# Substitutions in an antibody Fv against a BrnT family toxin

The target is a BrnT family toxin from Alphaproteobacteria.

Target sequence: MAIVFDPEKNAHNIATRGISFEEAAAFDWSASSIGRDLRRDYGEDRYIAVGPIRDRLHVLVFTIRGADIRVISLRRANDREQAAHAEKARPLSDR

Starting heavy (HC) and light (LC) variable domains, each numbered sequentially: VH: QVQLVQSGAEVKKPGSSVKVSCKASGYTSNHYGDSWVRQAPGQGLEYLGYIMPLFDYINYNDKFKGRVTITADKSTSTAYMELSSLRSEDTAVYYCARHRLFTPDSGLSVWGQGTMVTVSS VL: DVVMTQSPLSLPVTLGQPASISCRSSQSLLESNGDNYLYWFQQRPGQSPRRLIYKASNRDSGVPDRFSGSGSGTDFTLKISRVEAEDVGVYYCMQTVEGPFTFGQGTKLEIK

This is the structural model for those sequences.
């Protein structure tokens, strides 16, 4: 499976966030949480993954097309998302 | 290096269901997708769907979406395909095939030996 | 669905002669990363399919160098430079650019 994306959307993401969609290749899926993106009716199934790229937590919005991950959006996680990710990592016995 | 070993042949009556297993052995990782493909006698290859356990993602061919259920057990590296409401035209050899994720050489690189399913009254 | 059309469907060949199989897709298989998501498989009589070529032109390990793949976009070709007896079987092209994955109808290669 390859990482694919719309070059114009990538250029916009670089211009507004300083992050290339190519960075998704370094996304740590084993340390991520993945869920459906139900915020809107997009006419397609979209997914949100929260996980590290190197040592920084990121939010990756993507769809699956054929055998590929198609990147829709990539950004750094905000404080609320970082806190939620940390709570999921805490053992249930500590809650 | 990876080998896919499927469950044995099945003889079924119309209206019943069949569940075929596909177990991976050798080098394994969770970065894979497993596809199910069938071949009726003397016919070509027909895709049923695939599963990517890493994402809890399943894609079905719409032709079979109402009758095919694809699952996986990550702990045993085993995929399953269940076909319900069997008809005689479902008589075929059923294959599992694997592709690796995040590599340049993806696309059904390893195939199981096939499982013959015969539907007859 | 992406329609994959193979030509010819039956290919009788004299031993030692070249063979050529065409595969055309109803839409481009070329992705933004520069790859063509087109694959070639060989199915010998009584056996499971075996991948020969991945991403249009890359030969799998252990596949003899008499097999080569070429093409881009919607038109692809599998060539066998000198057909051997062990090459008898059915050859399929397949796309993975879009689900459901789809195969060509198959090309049956036979020795004359």
């Amino acid at each position: 499976m390859a990482i694919v994306f719309d070059p114009e959307k990538n250029a916009h993401n670089i211009a507004t966030r300083g992050i290339s969609f190519e960075e998704a290749a370094a996304f740590d899926w084993s340390a991520s949480s993945i869920g459906r993106d139900l915020r809107r009716d997009y006419g397609e199934d979209r997914y949100i993954a929260v996980g590290p790229i190197r040592d920084r937590l990121h939010v990756l919005v993507f769809t699956i097309r054929g055998a590929d991950i198609r990147v829709i959006s990539l950004r750094r996680a905000n404080d609320r998302e970082q806190a939620a990710h940390a709570e999921k990592a805490r053992p249930l016995s500590d809650r | 290096q990876v080998q896919l070993v499927q469950s044995g042949a099945e003889v079924k009556k119309p209206g019943s269901s069949v569940k075929v297993s596909c177990k991976a052995s050798g080098y394994t990782s969770n970065h894979y997708g497993d596809s199910w493909v069938r071949q009726a006698p003397g016919q070509g290859l027909e895709y049923l769907g695939y599963i990517m356990p890493l994402f809890d993602y399943i894609n079905y061919n719409d032709k079979f979406k109402g009758r095919v259920t694809i699952t996986a057990d990550k702990s045993t590296s085993t995929a399953y395909m269940e076909l319900s409401s069997l008809r005689s035209e479902d008589t075929a050899v059923y294959y599992c095939a694997r592709h690796r994720l995040f590599t340049p050489d993806s696309g059904l690189s390893v195939w199981g030996q096939g499982t013959m399913v015969t539907v007859s009254s | 669905d992406v329609v994959m059309t193979q030509s010819p469907l039956s290919l009788p060949v004299t031993l030692g002669q070249p063979a050529s199989i065409s595969c055309r897709s109803s839409q481009s298989l070329l992705e933004s990363n520069g790859d063509n998501y087109l694959y070639w498989f060989q199915q010998r009589p009584g056996q499971s399919p075996r991948r020969l070529i991945y991403k249009a032109s890359n030969r799998d390990s252990g596949v003899p160098d008499r097999f080569s793949g070429s093409g881009s976009g919607t038109d692809f070709t599998l060539k066998i430079s000198r057909v051997e007896a062990e090459d008898v079987g059915v050859y399929y092209c397949m796309q993975t650019v879009e689900g459901p994955f789809t195969f060509g109808q198959g090309t049956k290669l036979e020795i004359k």

All structures and outcomes here are predicted rather than measured, and real binding may differ.

## Round 1

Changing HC tyrosine 50 to valine, phenylalanine 55 to tryptophan and tyrosine 57 to valine, with LC glutamate 98 to glutamine, underperforms the starting design in silico. Originally, HC Tyr50 hydrogen-bonds to the target's Gly66 backbone, HC Phe55 and Tyr57 cover a hydrophobic patch around target Ile64, and LC Glu98 forms a salt bridge with target Arg65. The variant cannot be placed reliably, but the valines are probably too short to replace the rings.

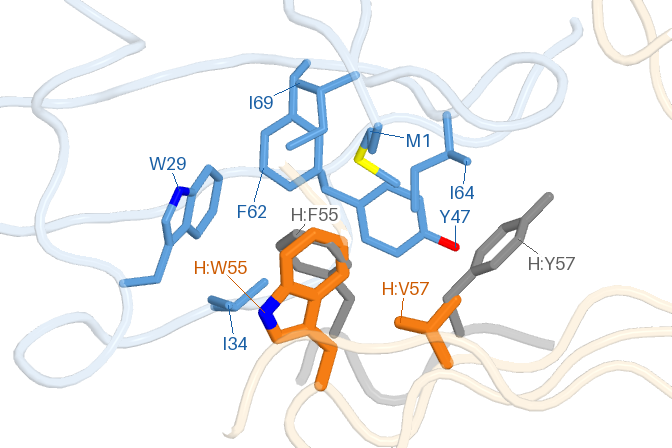
HC phenylalanine 55 to tryptophan and tyrosine 57 to valine, overlaid on the earlier pose, with old side chains gray, new ones orange and target residues, including Trp29 and Ile64, blue. These views use one predicted model apiece and draw its polar contacts as dashes; only those that persist from model to model count as bonds in the text.

## Round 2

HC phenylalanine 102 to tyrosine, with LC glutamate 98 to glutamine and phenylalanine 101 to leucine, comes out far behind in the prediction. In the starting design, HC Phe102 lies against target Trp29 and Ile69, and LC Phe101 against target Gly66 and Ala67. The new contacts are uncertain; a buried hydroxyl, a lost charge or a missing ring could each be responsible.

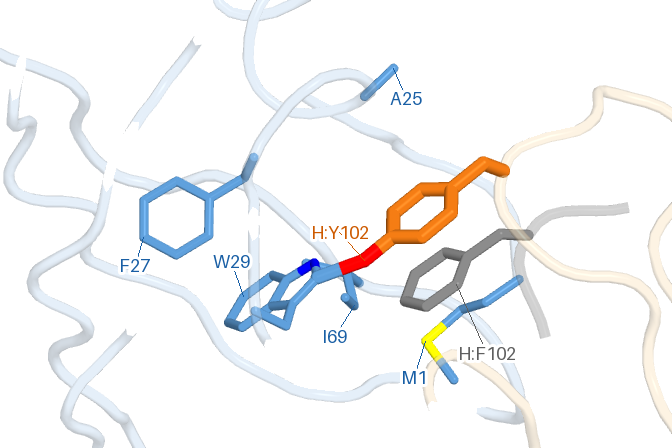
HC phenylalanine 102 to tyrosine near target Met1, Trp29 and Ile69.

## Round 3

Combining HC tyrosine 57 to phenylalanine and leucine 101 to tyrosine with LC glycine 99 to phenylalanine is predicted to be very harmful. HC Tyr57 and Leu101 originally meet target Ile64 and Met1, respectively, while LC Gly99 grazes target Gly66. The added bulk may crowd the interface, although no dependable arrangement emerges to show this.

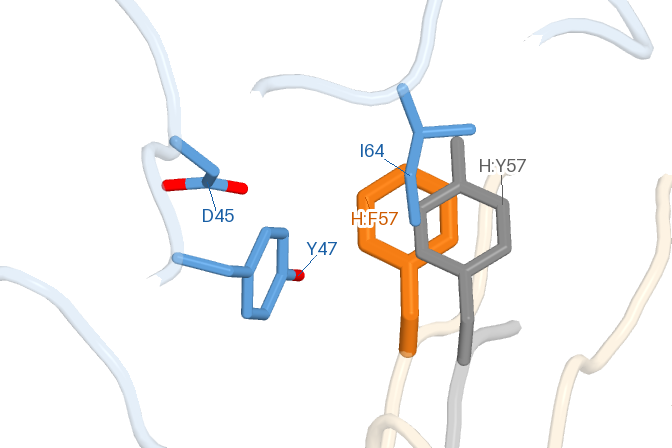
HC tyrosine 57 to phenylalanine beside target Tyr47 and Ile64.

## Round 4

HC leucine 101 to methionine and phenylalanine 102 to isoleucine, with LC tyrosine 37 to phenylalanine and threonine 96 to alanine, are predicted to destabilize the complex. They alter residues contacting target Met1, Trp29 and Ala67, and remove the hydroxyl through which LC Tyr37 bonds to target Asp68. With the variant's position unresolved, the cause remains open.

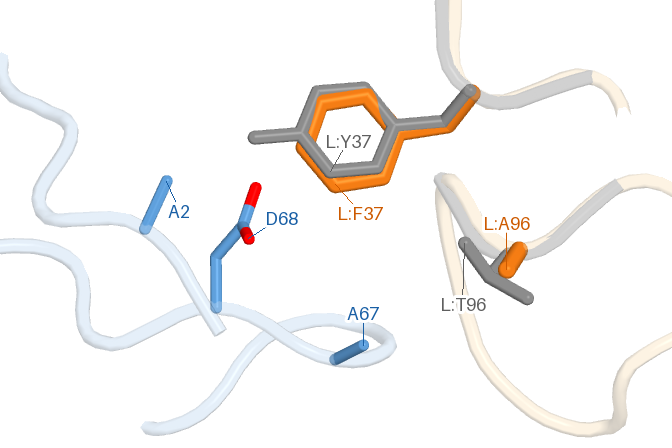
LC tyrosine 37 to phenylalanine and threonine 96 to alanine, overlaid on the earlier pose near target Ala67 and Asp68.

## Round 5

HC glycine 33 to leucine comes out ahead in the prediction and is carried forward. The glycine makes no lasting contact, whereas leucine reaches target Ala67, which HC Met52 now also touches. This lone substitution probably helps by filling space beside the alanine's methyl group with nonpolar surface.

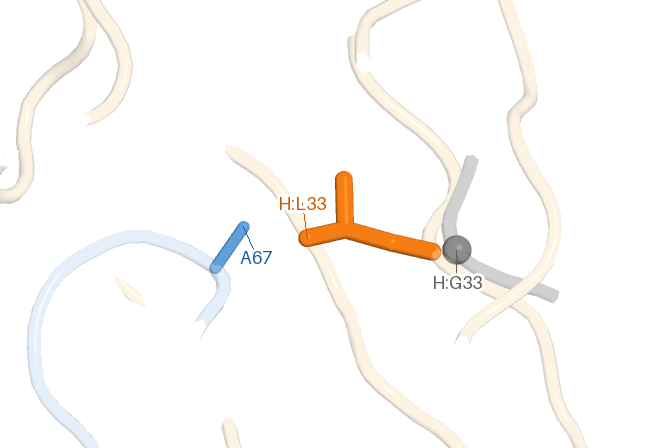
HC glycine 33 to leucine beside target Ala67.

## Round 6

HC phenylalanine 55 to tyrosine, with LC tyrosine 37 to lysine and threonine 96 to isoleucine, greatly underperforms the best design so far in silico. HC Phe55 normally nestles among target Trp29, Ile34, Phe62, Ile64 and Ile69, where a hydroxyl may be costly to bury. Without a trustworthy structure, the LC changes beside target Asp68 and Ala67 cannot be excluded.

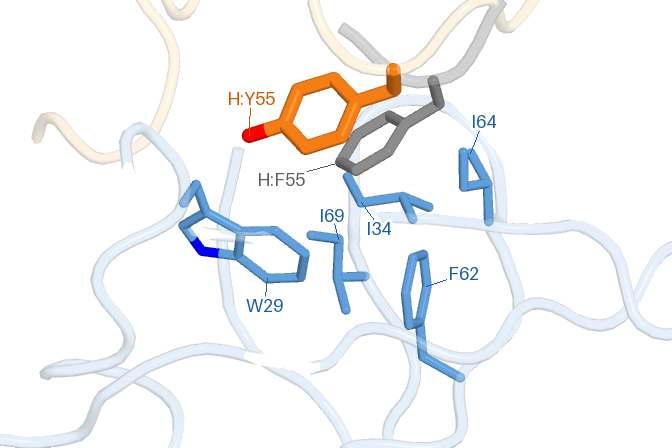
HC phenylalanine 55 to tyrosine among target Trp29, Phe62 and Ile64.

## Round 7

HC leucine 33 to isoleucine, phenylalanine 55 to tyrosine and tyrosine 57 to leucine are predicted to destabilize the complex severely. The original residues pack against target Ala67, the hydrophobic patch and Tyr47; their replacements cannot be located with confidence. The recurrence of HC Tyr55 suggests, without proving, that the patch disfavors a hydroxyl.

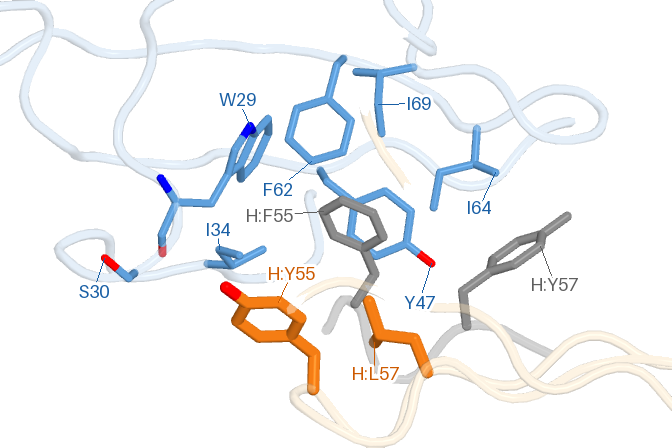
HC phenylalanine 55 to tyrosine and tyrosine 57 to leucine, overlaid on the earlier pose near target Trp29, Tyr47 and Ile64.

## Round 8

HC tyrosine 57 to phenylalanine and phenylalanine 102 to arginine, with LC serine 32 to aspartate and asparagine 33 to glutamate, come out far behind in the prediction. Charges replace neutral groups beside target Trp29 and the target's Ile3 to Phe5 segment. These nonpolar surroundings may compensate poorly for the water a charge must shed, though the new geometry is uncertain.

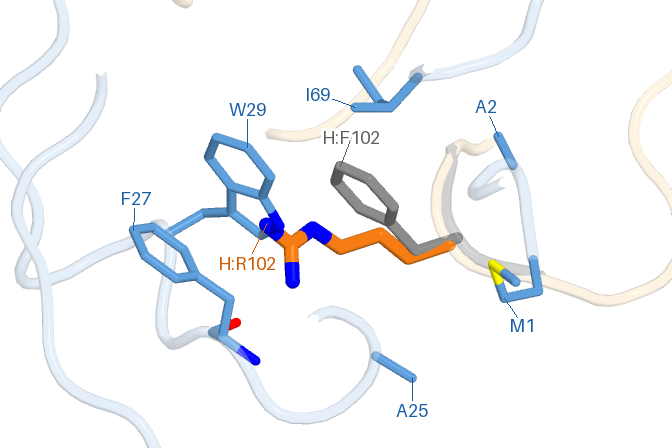
HC phenylalanine 102 to arginine, overlaid on the earlier pose near target Met1 and Trp29.

## Round 9

Changing HC phenylalanine 102 to tyrosine, with LC glutamine 27 to tyrosine and phenylalanine 101 to histidine, is predicted to be very harmful. LC Gln27 only brushes target Arg65, but the phenylalanines cover target Trp29, Gly66 and Ala67. No reliable complex emerges, perhaps because both rings become more polar.

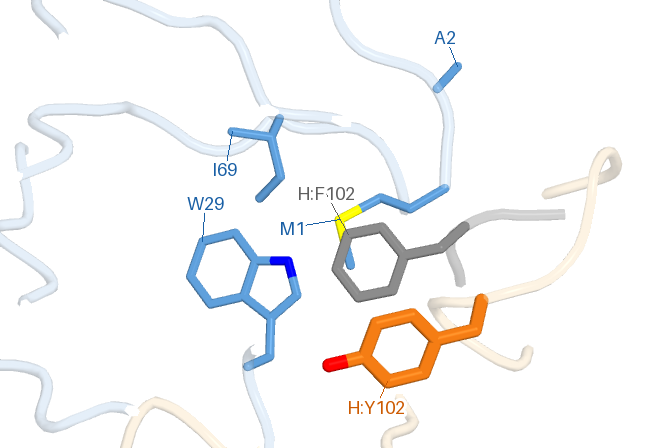
HC phenylalanine 102 to tyrosine beside target Trp29 and Ile69.

## Round 10

HC tyrosine 57 to histidine, with LC glutamate 31 to asparagine and tyrosine 37 to lysine, outperforms in silico, and all three are kept. HC His57 retains packing on target Tyr47 and Ile64 and adds a hydrogen bond to that tyrosine. Target Asp68 exchanges a like-charged neighbor for a hydrogen bond from LC Asn31, and its tyrosine partner for a salt bridge with LC Lys37. LC Asn33 also bonds to the target's Ile3 backbone.

These gains apparently outweigh losing LC Glu31's salt bridge with target Arg70 and the HC packing on target Ala67. LC Lys37 also appears in round 6, so that result does not condemn it.

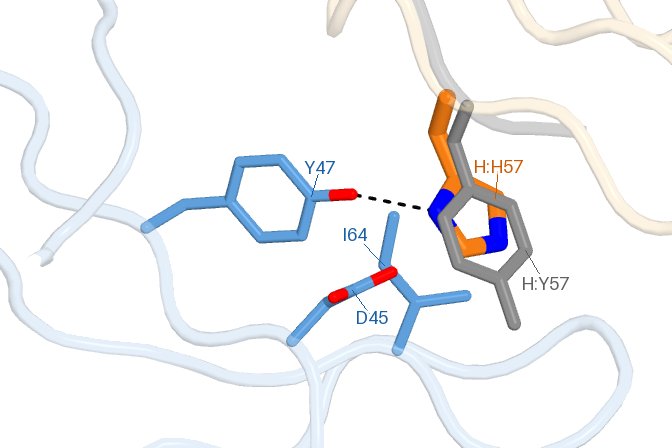
HC tyrosine 57 to histidine beside target Tyr47 and Ile64.

## Round 11

HC histidine 57 to tyrosine, with LC asparagine 31 to glutamate, lysine 37 to tyrosine and valine 97 to leucine, comes out behind in the prediction. The hydrogen bonds to target Tyr47 and Ile3 disappear, as does the salt bridge to target Asp68. New contacts, including LC Glu31 pairing with target Arg65, seem insufficient compensation. LC position 97 stays peripheral.

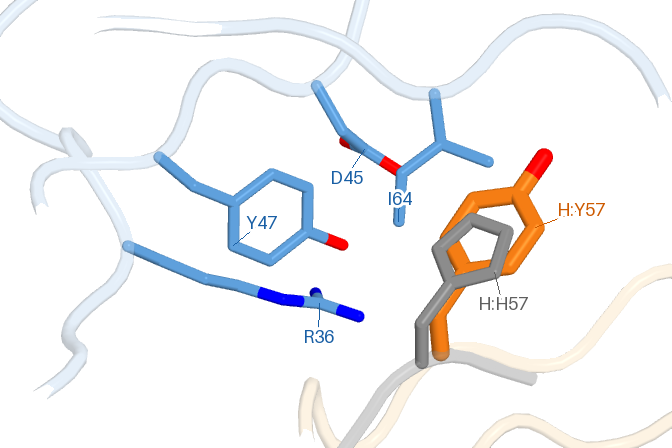
HC histidine 57 to tyrosine near target Arg36, Tyr47 and Ile64.

## Round 12

HC histidine 31 to glutamate, leucine 54 to isoleucine and histidine 57 to tyrosine, with LC glycine 99 to alanine, are predicted to be harmful. HC Glu31 gains a bond to the target's Ser30 backbone, but HC positions 31 and 54 both stop packing against target Trp29. That loss, with the missing hydrogen bond to target Tyr47, plausibly explains the result.

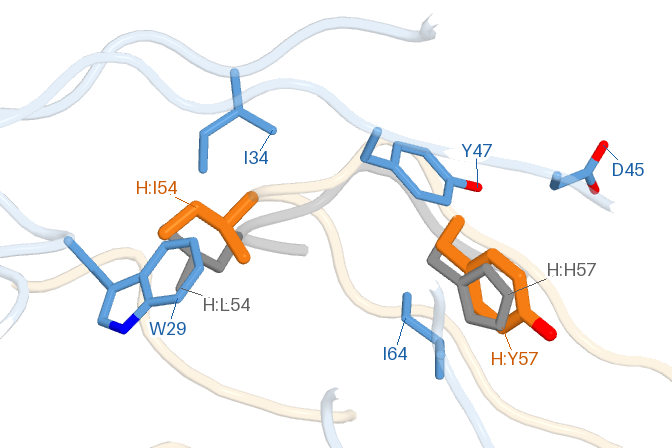
HC histidine 57 to tyrosine and leucine 54 to isoleucine near target Trp29, Ile34 and Tyr47.

## Round 13

HC aspartate 34 to asparagine, with LC aspartate 60 to alanine, threonine 96 to aspartate and valine 97 to isoleucine, is predicted to stabilize the complex, and all four are retained. LC Asp96 keeps the backbone hydrogen bond with target Ala67 and now packs against it. HC Leu33 and Met52 regain that alanine, and HC Thr103 makes a backbone bond with target Met1. The other three substituted residues make little or no contact, so any contribution from them is probably indirect.

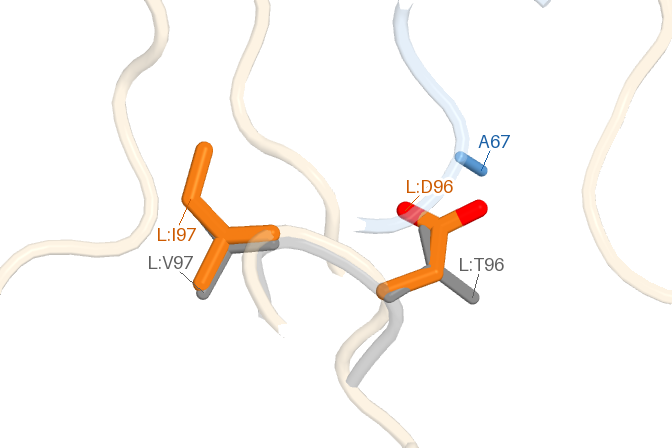
LC threonine 96 to aspartate and valine 97 to isoleucine with target Ala67.

## Round 14

LC asparagine 33 to isoleucine is predicted to be harmless but offers no gain, so asparagine stays. Isoleucine keeps contact with target Val4 and trades the hydrogen bond to the target's Ile3 backbone for packing on target Phe5. The two interactions appear roughly interchangeable.

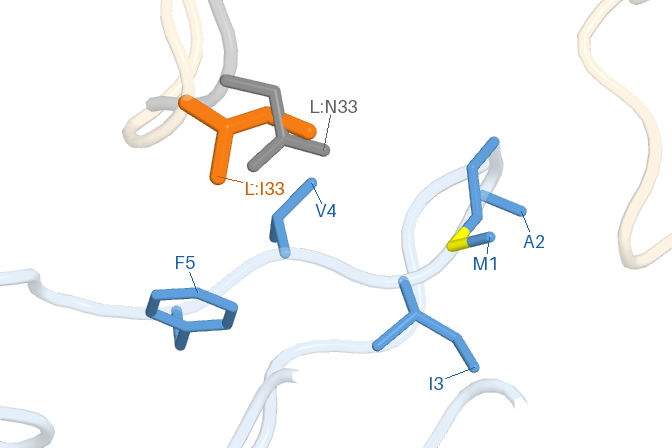
LC asparagine 33 to isoleucine beside target Ile3, Val4 and Phe5.

## Round 15

LC phenylalanine 101 to serine underperforms badly in silico. The ring lies against target Gly66 and Ala67, whereas serine has no persistent contact. The target also loses packing between its Ala67 and HC Leu33, and hydrogen bonds at its Met1 and Phe5. Glycine leaves the backbone accessible to a flat ring, which probably helps seat the wider interface.

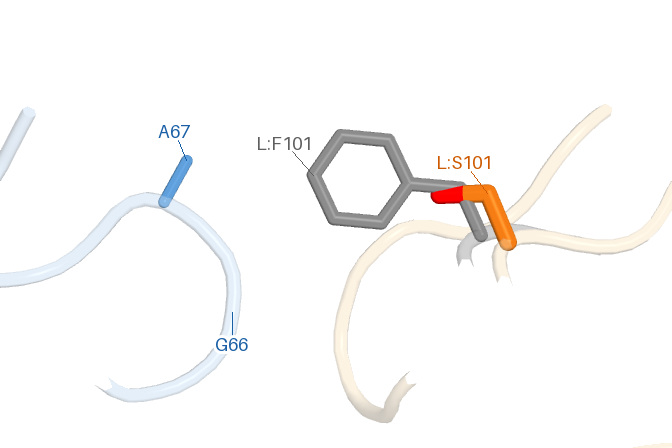
LC phenylalanine 101 to serine with target Gly66 and Ala67.

## Round 16

HC tyrosine 50 to histidine and phenylalanine 55 to isoleucine, with LC serine 32 to aspartate and lysine 37 to glutamate, come out far behind in the prediction. Hydrogen bonds to the target's Gly66 and Phe5 backbones vanish, and HC Ile55 misses target Trp29 and Ile69. LC Glu37 puts a like charge beside target Asp68. A new salt bridge from LC Asp32 to target Arg70 apparently cannot offset these changes.

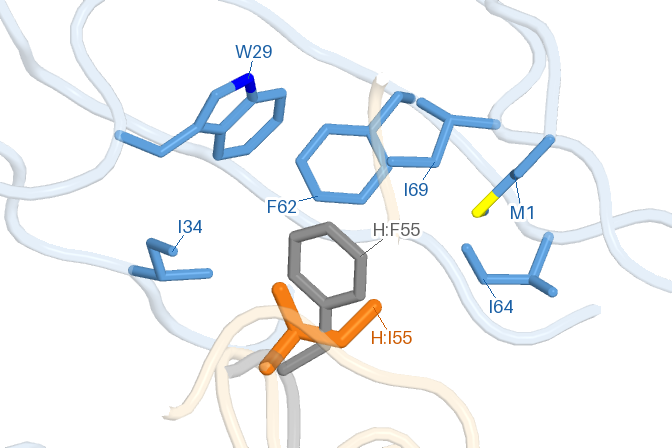
HC phenylalanine 55 to isoleucine with target Trp29, Phe62 and Ile69.

## Round 17

HC histidine 31 to phenylalanine and histidine 57 to tyrosine, with LC asparagine 31 to glutamate and isoleucine 97 to leucine, come out about level in the prediction and are not adopted. Hydrogen bonds to target Tyr47, Asp68 and Ile3 are lost. In possible compensation, HC Phe31 packs against target Trp29 and Ser30, and LC Glu31 pairs with target Arg70.

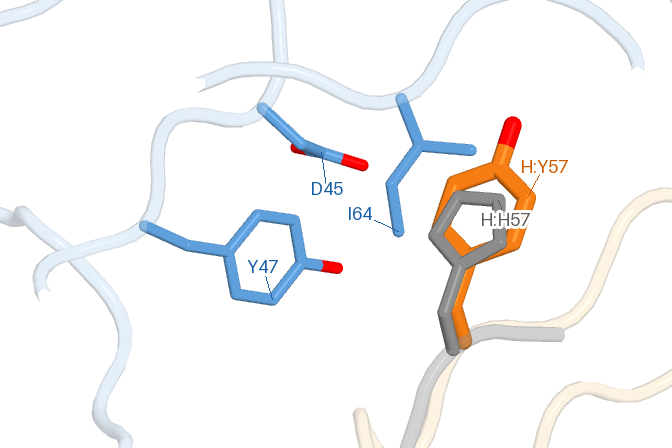
HC histidine 57 to tyrosine near target Asp45, Tyr47 and Ile64.

## Round 18

LC serine 32 to methionine, lysine 37 to glutamate and isoleucine 97 to valine are together predicted to be harmless but no better, leaving the best design so far unchanged. LC Met32 exchanges a backbone hydrogen bond for packing across target Val4, Phe5, Asp6 and Arg70. This may offset the repulsion between LC Glu37 and target Asp68, or the former salt bridge may contribute less than it appears to.

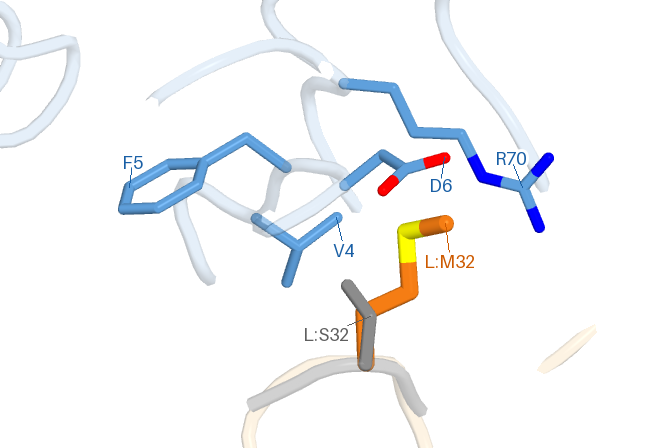
LC serine 32 to methionine beside target Val4, Phe5, Asp6 and Arg70.

## What the predictions favor

The best design overall comes from round 13 and far outperforms the start in silico. It carries HC Leu33, Asn34 and His57, with LC Asn31, Lys37, Ala60, Asp96 and Ile97.

Final sequence: VH: QVQLVQSGAEVKKPGSSVKVSCKASGYTSNHYLNSWVRQAPGQGLEYLGYIMPLFDHINYNDKFKGRVTITADKSTSTAYMELSSLRSEDTAVYYCARHRLFTPDSGLSVWGQGTMVTVSS VL: DVVMTQSPLSLPVTLGQPASISCRSSQSLLNSNGDNKLYWFQQRPGQSPRRLIYKASNRASGVPDRFSGSGSGTDFTLKISRVEAEDVGVYYCMQDIEGPFTFGQGTKLEIK

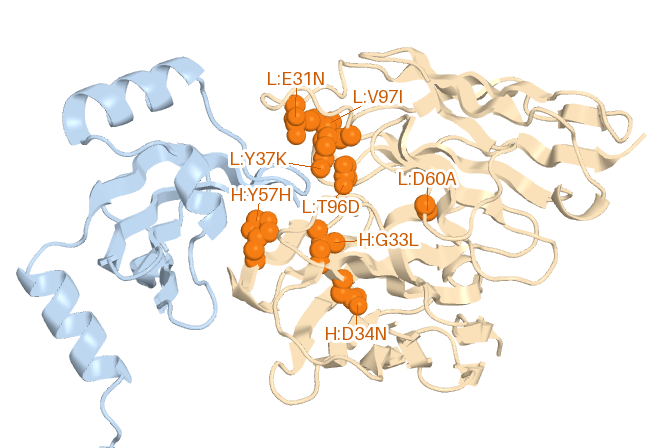
The final complex, with the target pale blue, the binder pale orange and side chains differing from the start as orange spheres.

The predictions most clearly favor enclosing target Gly66 and Ala67 with an aromatic ring at LC 101 and a leucine at HC 33, each supported by a single substitution. HC Tyr50 and LC Asp96 add hydrogen bonds to this loop's backbone. Combined substitutions suggest that the target's hydrophobic surface around Met1, Trp29 and Ile64 prefers large nonpolar partners, here HC Met52, Leu54, Phe55, Leu101 and Phe102.

The favored polar set is HC His57 beside target Tyr47, with neutral LC Asn31 and positive LC Lys37 beside target Asp68, although variants with extra packing elsewhere tolerate losing parts of it. LC 33, and perhaps LC 32, accepts either a hydrogen-bonding or a nonpolar side chain. The predictions argue against shrinking LC Phe101 and, less directly, against replacing HC Tyr50, adding polarity at HC 55 or 102, or uncovering target Trp29.